Student: The target is the chaperone NapD from Gammaproteobacteria: MPDCIQIASLLVHARPELLGAVKANLARLPHLELHQESPLGKLVVVLEAEQEEQILATLEAIHSLPGVLNAVLVYHETVEQPDAPQKPAADAPVGLAAGGTR

The starting minibinder is: QSSYKLSKKNRKRFERALKVAEKIMKRVKKGDKEAEKKLKKWVKKGSYYYGYYDPEIIELVRENMDEEEEEKGFSKTELGMFKTIIMFRLN

This is the structural model for those sequences.
């Protein structure tokens, strides 16, 4: 079991006329789910993997897909180790350890 | 089965973020220029702590949650997913 997981969300821009092919190729990639799409070729994609290397490799693969114009990494976080709250509790500006109500 | 590459937990996080984003974007489309300005300003900030924490955005999110979910609020993960969705919707 890994101590933590990697979560990333991306905004992908694809040629609208190739959207079907891009979607099919995205579905073949590991660690990736397509969650939103626009007929104008915009896509919201979420990645979840055990290692940062897998996130980076998947991002590279997305950039290389025929029909993909750009892929922007909007959010990336290493999340949840069961007993090691080093980042969410200690450094989070709104973390519960700082006396938050949530 | 083989089509799911995210944990159930993180898929639920995305759905929570999407639900709130849809409610807020509906207001923006109906002419809520204050909400639109707050969102546009927020998505232009690139830093970690500015990108997650903004009291105006936190309040906007809470205003558009069900009572049970308002108590929980958004995690950092859900705020990041929310930011991606807002960037997708703002054009």
């Amino acid at each position: 079991m890994p101590d933590c997981i990697q979560i990333a969300s991306l905004l992908v821009h694809a040629r609208p006329e190739l959207l079907g092919a891009v979607k099919a190729n995205l579905a073949r990639l590991p660690h990736l789910e397509l969650h939103q799409e626009s007929p104008l070729g915009k896509l919201v994609v979420v990645l979840e993997a055990e290692q940062e290397e897998q996130i980076l490799a998947t991002l590279e693969a997305i950039h290389s897909l025929p029909g993909v114009l750009n892929a922007v990494l909007v959010y990336h976080e290493t999340v949840e180790q069961p007993d090691a709250p080093q980042k969410p509790a200690a450094d989070a500006p709104v973390g519960l350890a700082a006396g938050g109500t949530r | 089965q083989s089509s799911y590459k995210l944990s159930k937990k993180n898929r639920k996080r995305f759905e929570r973020a999407l639900k709130v984003a849809e409610k807020i974007m509906k207001r923006v489309k109906k002419g809520d220029k204050e909400a639109e300005k707050k969102l546009k300003k927020w998505v232009k900030k690139g830093s970690y702590y500015y990108g997650y924490y903004d009291p105006e955005i936190i309040e906007l999110v809470r205003e558009n949650m069900d009572e049970e979910e308002e108590e929980k609020g958004f995690s950092k993960t859900e705020l990041g997913m929310f930011k991606t969705i807002i960037m997708f919707r703002l054009n």

Tutor: All the structures and outcomes here come from computation, not from experiment.

Student: The first candidate is Ser3→Arg/Gly80→Val. Binder Ser3 has no stable contact, and Gly80 grazes target Ser9 and Tyr75. What happens?

Tutor: It is far less likely to bind, by the model, and has no reliable placement. Valine may crowd the target surface, though the arginine could also be responsible. The starting design stays.

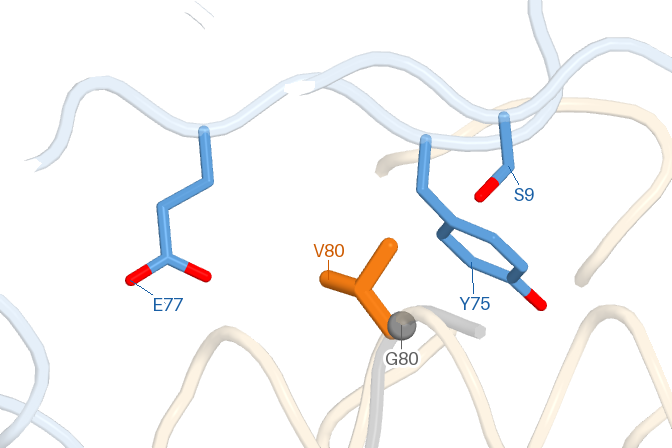
Gly80→Val near target Ser9, Tyr75 and Glu77, with the old side chain gray, the new one orange and target residues blue. In every panel, a dashed line is a polar contact in that particular model; the text follows the consensus of the predictions, so the two can differ.

Student: What about Tyr49→Gly/Gly51→Val, at two loop positions without lasting target contacts?

Tutor: This is expected to be a stronger binder and becomes the best design so far. Gly49 forms backbone-to-backbone hydrogen bonds with target Val74 and His76, while Val51 replaces binder Tyr52 against target Tyr75. The binder shifts, and its Asn91 loses a hydrogen bond to target Lys42. Glycine probably lets the backbones approach while valine adds nonpolar contact, but their shares cannot be separated.

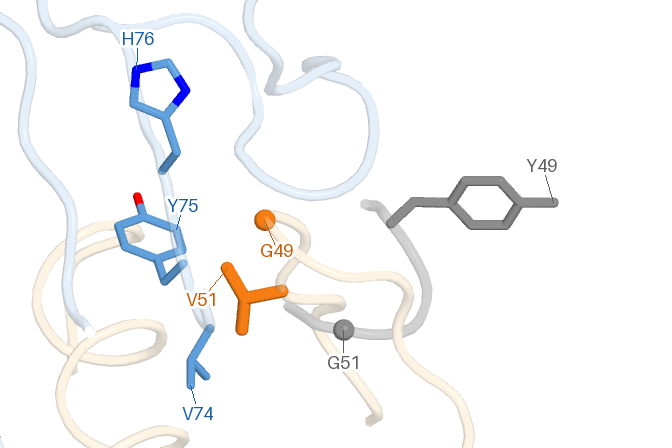
Tyr49→Gly/Gly51→Val near target Val74, Tyr75 and His76, with the old binder overlaid on the new pose.

Student: Gly49→Leu/Lys76→Leu replaces that glycine and a lysine lying against target Glu77. How does it fare?

Tutor: Binding is much less likely, by the model, and no dependable complex emerges. Leucine may obstruct the backbone pairing, and removing lysine takes a positive charge away from the glutamate.

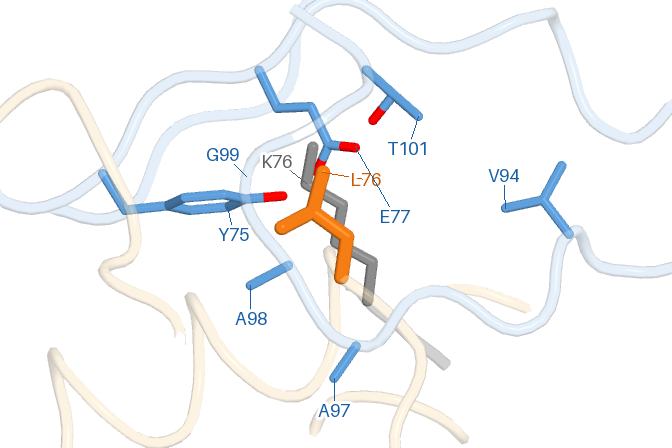
Lys76→Leu with nearby target residues, including Tyr75 and Glu77.

Student: Next is Ser3→Pro/Lys5→Leu/Phe14→Tyr/Thr84→Gln. What do the old residues touch, and what follows?

Tutor: Ser3 grazes target Glu33, and Lys5 hydrogen-bonds to the target backbone at Ala27 and Leu29. Phe14 rests on target His35, Gln36, Val44 and Val46, while Thr84 hydrogen-bonds to target Ser9 beside Val44 and Val74. The candidate is expected to be a far weaker binder, with no trustworthy placement. Several close fits are probably disturbed together.

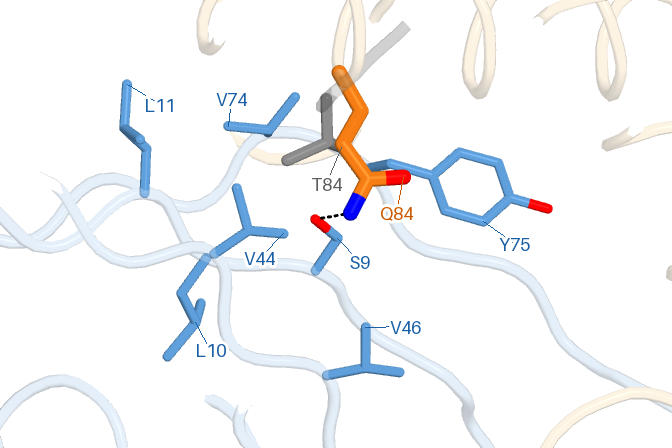
Thr84→Gln among target residues including Ser9, Val44 and Val74.

Student: And Thr77→Arg/Phe88→Asn? Thr77 hydrogen-bonds to target Glu77, and Phe88 nestles among target Leu11, Gln36, Glu37, Ser38, Lys42 and Val44.

Tutor: By the model, it is far less likely to bind, and its position is unresolved. A small, polar asparagine probably cannot fill the ring's place, though arginine may contribute.

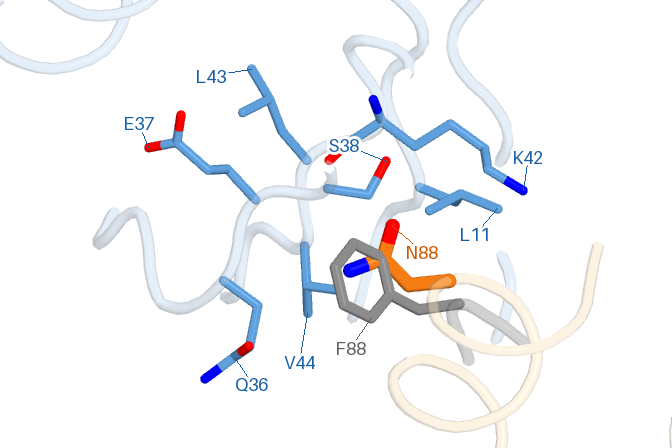
Phe88→Asn among target residues including Leu11, Lys42 and Val44.

Student: Phe14→Leu/Phe88→Asn changes both helical phenylalanines that meet target Val44. What is predicted?

Tutor: A much weaker binder is expected, again without a credible complex. The shared Phe88→Asn is a suspect, but neither candidate isolates it.

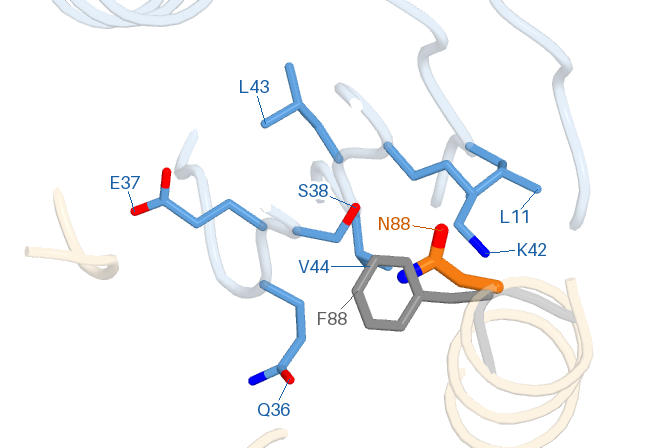
Phe88→Asn overlaid on the earlier pose, near target Leu11, Lys42 and Val44.

Student: What of Lys5→Met/Tyr48→Asn? Lys5 bonds to target Ala27 and Leu29, and Tyr48 leans on target Val72.

Tutor: It is far less likely to bind, by the model. Met5 only brushes target His31 and Glu48. The binder shifts, its Asn48 and Tyr50 meet target Asn70, and its Leu6 loses the backbone bond to target Glu33 and contact with His35 and Val46. Methionine's side chain cannot donate lysine's hydrogen bonds, which may loosen the loop.

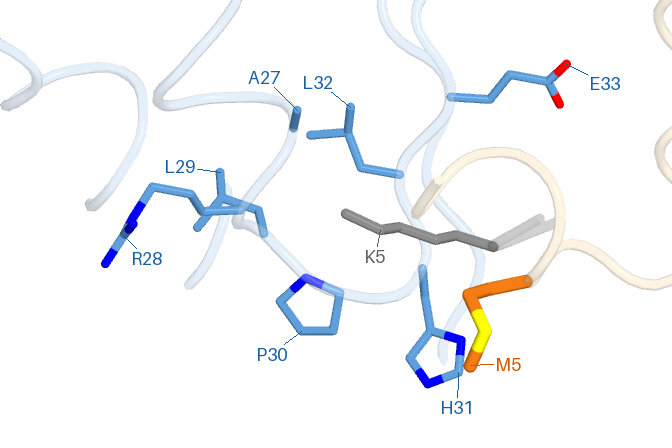
Lys5→Met beside the target stretch from Ala27 to Glu33.

Student: Glu34→Lys/Lys38→Ile alters two second-helix residues with no stable target contact. Does it matter?

Tutor: It is more likely to bind, by the model, and both substitutions carry forward. Neither new residue engages the target, although the binder shifts and its Leu6 leaves target His35. The contacts do not explain the gain.

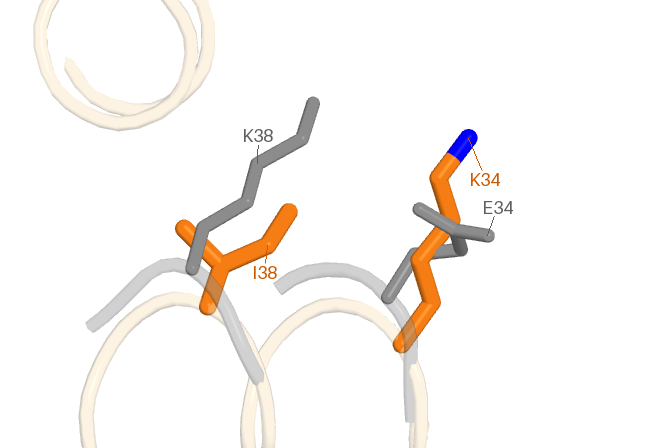
Glu34→Lys/Lys38→Ile, with no target residue close enough to draw.

Student: How about Arg16→Lys/Thr77→Val? Arg16 has no regular partner, while Thr77 hydrogen-bonds to target Glu77.

Tutor: This is expected to be a weaker binder. Val77 lies against target Tyr75 and makes a backbone hydrogen bond to it, but the Glu77 bond goes, as does binder Thr84's bond to target Ser9. Losing the hydroxyl at 77 plausibly costs more than the new contact returns.

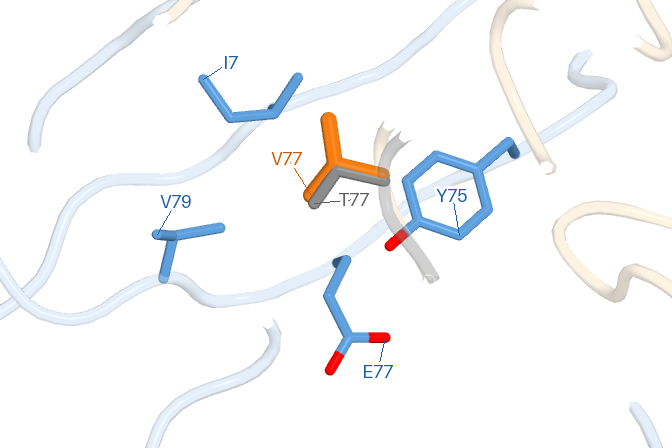
Thr77→Val near target Ile7, Tyr75, Glu77 and Val79, with the old binder overlaid on the new pose.

Student: Lys5→Leu/Ser7→Asp replaces the lysine bonded to the target backbone and a serine hydrogen-bonded to target Glu48. What results?

Tutor: Binding is far less likely, by the model. Leu5 moves to target His31 and Glu48, Asp7 finds no partner, and binder Leu6 loses its bond to target Glu33 and contact with Val46. Aspartate is probably repelled by Glu48, compounding the loss of lysine's bonds.

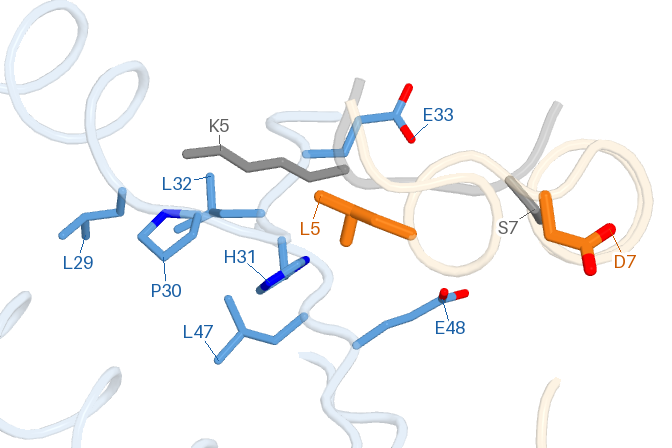
Lys5→Leu/Ser7→Asp near target residues including His31, Glu33 and Glu48.

Student: And Lys5→Leu/Met81→Ser, changing that lysine and a methionine that skims target Ile7, Ser9 and Val46?

Tutor: A weaker binder is expected. Neither new residue holds a contact, and binder Leu6 again loses its backbone bond to target Glu33. That recurring loss suggests Lys5 positions the loop.

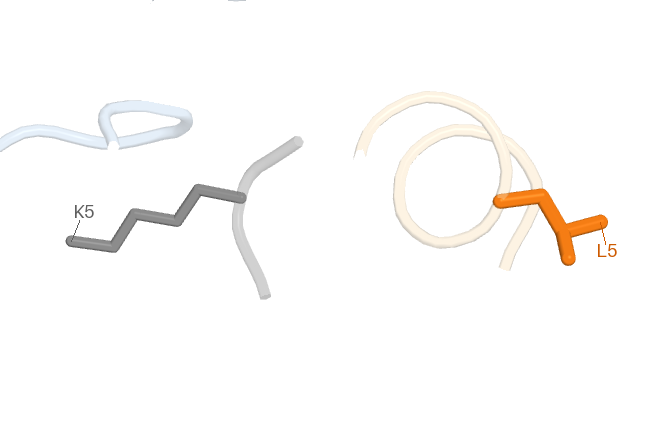
Lys5→Leu with the old binder overlaid on the new pose and no target residue close enough to draw.

Student: What about Leu6→Phe/Phe14→Val? Leu6 sits against target Glu33, Val46 and Glu48, and Phe14 covers target His35, Val44 and Val46.

Tutor: By the model, this is less likely to bind. Phe6 keeps those neighbors but lacks the backbone bond to Glu33, and Val14 reaches only His35. Binder Arg89 gains a hydrogen bond to target Gln36, apparently too little to offset the lost bond and uncovered valines.

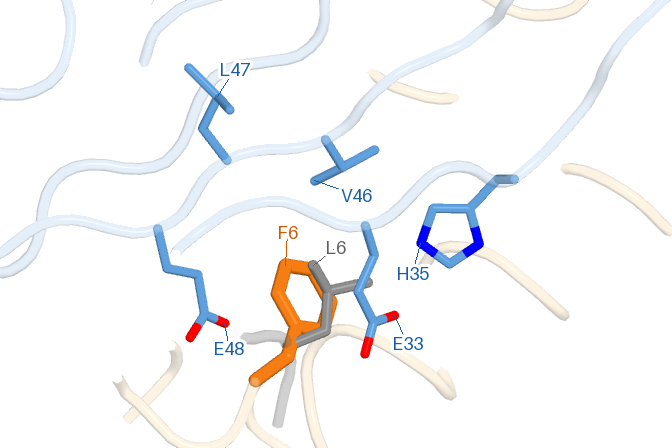
Leu6→Phe near target Glu33, His35, Val46, Leu47 and Glu48.

Student: Ser7→Gly/Phe88→Ile changes the serine bonded to target Glu48 and the ring beside target Leu11 and Val44. How does it do?

Tutor: It is expected to be a much weaker binder. Gly7 keeps only the backbone bond to Glu48, and Ile88 retains most neighbors but loses target Ser38. Despite some new contacts elsewhere, the missing hydroxyl, the missing flat ring or both seem to matter.

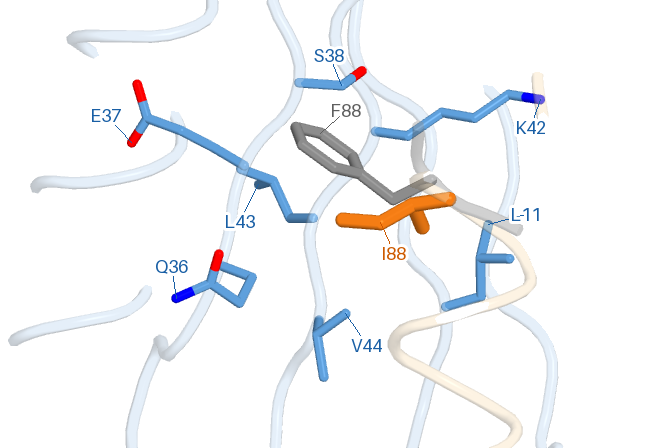
Phe88→Ile among target residues including Leu11, Ser38 and Val44.

Student: Consider Lys76→Tyr/Met81→Gly. Lys76 now rests on target Tyr75, and Met81 lightly meets target Ile7, Ser9 and Val46.

Tutor: It is much less likely to bind, by the model, and cannot be placed with confidence. Glycine may destabilize the helix carrying binder Thr84 and Phe88, or tyrosine may fit poorly.

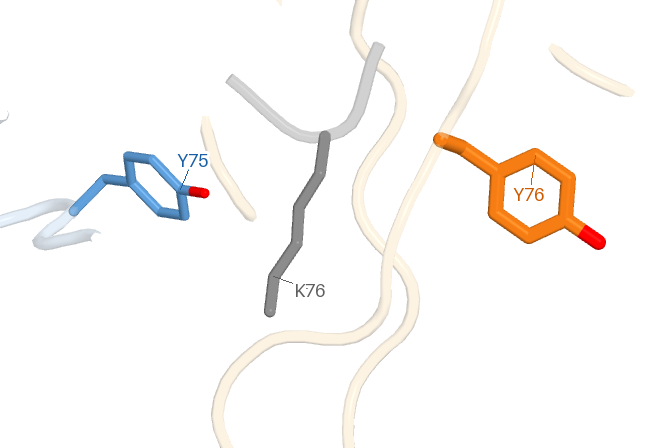
Lys76→Tyr overlaid on the earlier pose, beside target Tyr75.

Student: What happens with Leu6→Phe/Gly49→Ile? Leu6 has its backbone bond to target Glu33, and Gly49 now pairs with the backbone of target Leu73 and His76.

Tutor: A far weaker binder is expected. Phe6 adds contact with target Leu47 but loses the Glu33 bond, and Ile49 merely skims the strand that glycine pairs with. Its branched side chain probably holds the backbones apart.

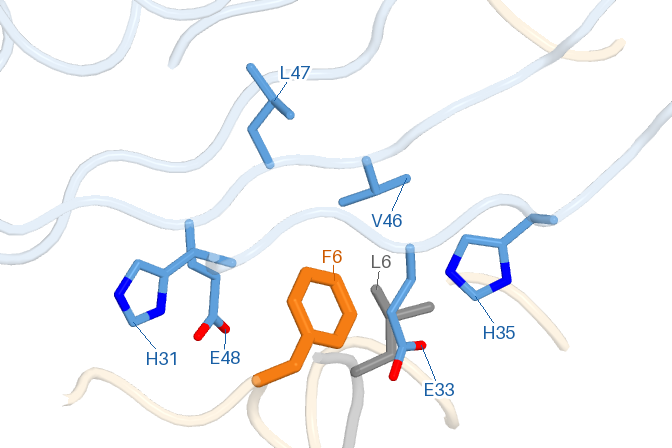
Leu6→Phe near target residues including Glu33, Val46 and Leu47.

Student: Next comes Leu6→Ile/Tyr48→Arg/Glu70→Gly/Leu79→Phe. Leu6 meets target Glu33, Val46 and Glu48, Tyr48 meets target Val72, and the others lack stable contacts.

Tutor: This is more likely to bind, by the model, and becomes the best design so far. Ile6 preserves leucine's contacts, including the backbone bond, Arg48 lies against target Leu73, and binder Phe14 regains target Gln36. Gly70 and Phe79 have no consistent partners. The fit may be subtly improved, but no single substitution can take the credit.

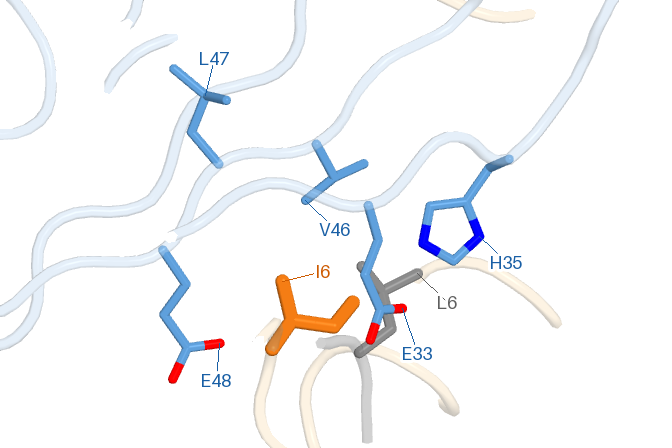
Leu6→Ile near target Glu33, His35, Val46, Leu47 and Glu48.

Student: And Ile6→Phe/Phe14→Tyr/Gly49→Leu/Phe88→Leu? Ile6 bonds to target Glu33, Gly49 to target Leu73 and His76, and both rings meet target Val44.

Tutor: By the model, binding is far less likely, with no reliable arrangement. Backbone bonding and aromatic packing probably suffer together.

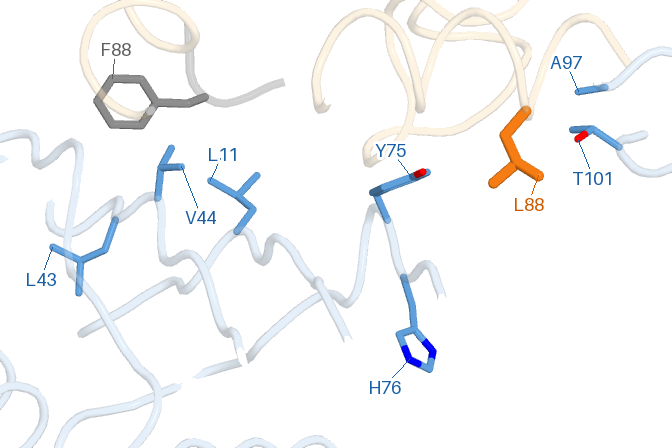
Phe88→Leu overlaid on the earlier pose, with target residues including Leu11, Val44 and Tyr75.

Student: What about Tyr50→Ile/Phe74→Trp? Binder Tyr50 grazes target Val74, and binder Phe74 grazes target Pro93.

Tutor: It is expected to be a stronger binder, and both substitutions stay. Ile50 still only brushes target Val74, while Trp74 settles against target Leu96. Binder Thr77 switches its hydrogen bond from target Glu77 to Tyr75. The larger ring plausibly offers Leu96 more nonpolar surface, though its effect is not isolated.

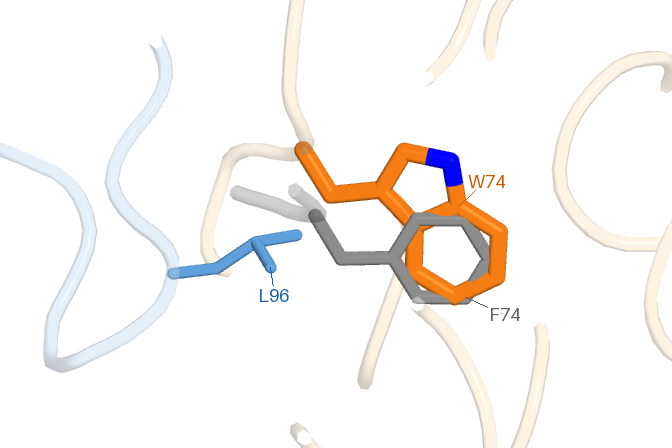
Phe74→Trp beside target Leu96.

Student: Which design is best overall?

Tutor: That one, which has a confidently predicted interface and is far more likely to bind than the start, by the model: QSSYKISKKNRKRFERALKVAEKIMKRVKKGDKKAEKILKKWVKKGSRGIVYYDPEIIELVRENMDEEEGEKGWSKTEFGMFKTIIMFRLN

It carries Leu6→Ile/Glu34→Lys/Lys38→Ile/Tyr48→Arg/Tyr49→Gly/Tyr50→Ile/Gly51→Val/Glu70→Gly/Phe74→Trp/Leu79→Phe.

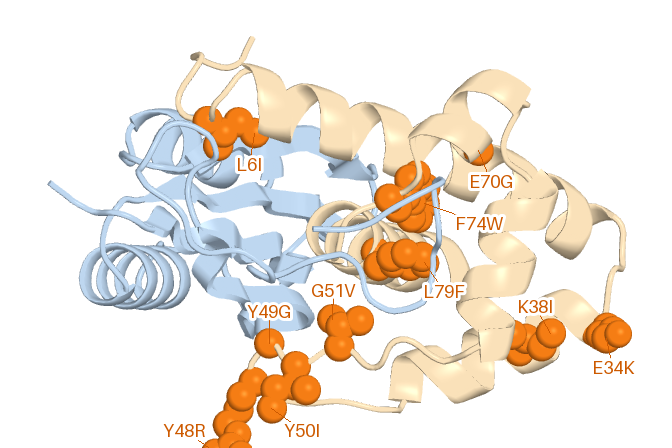
The final complex, with the target pale blue, the binder pale orange and side chains that differ from the start as orange spheres.

Student: So what does NapD want from a binder?

Tutor: Because substitutions come in groups, individual preferences are inferences. The predictions favor phenylalanine at binder positions 14 and 88, covering the target sheet around Leu11, Val44 and Val46. They favor Lys5 donating hydrogen bonds to the target backbone, isoleucine or leucine at 6 keeping the bond to target Glu33, and small hydroxyl residues at 7, 77 and 84, facing target Glu48, Tyr75 and Ser9 respectively. They also favor Gly49 for backbone pairing, Val51 against target Tyr75, and a nonpolar cluster of binder Ile58, Trp74 and Phe79 around target Leu96.

On the binder, the predictions argue against nonpolar residues at 5, phenylalanine at 6, aspartate or glycine at 7, bulk at 49 or 80, shrinking Met81, and replacing Phe14 or Phe88.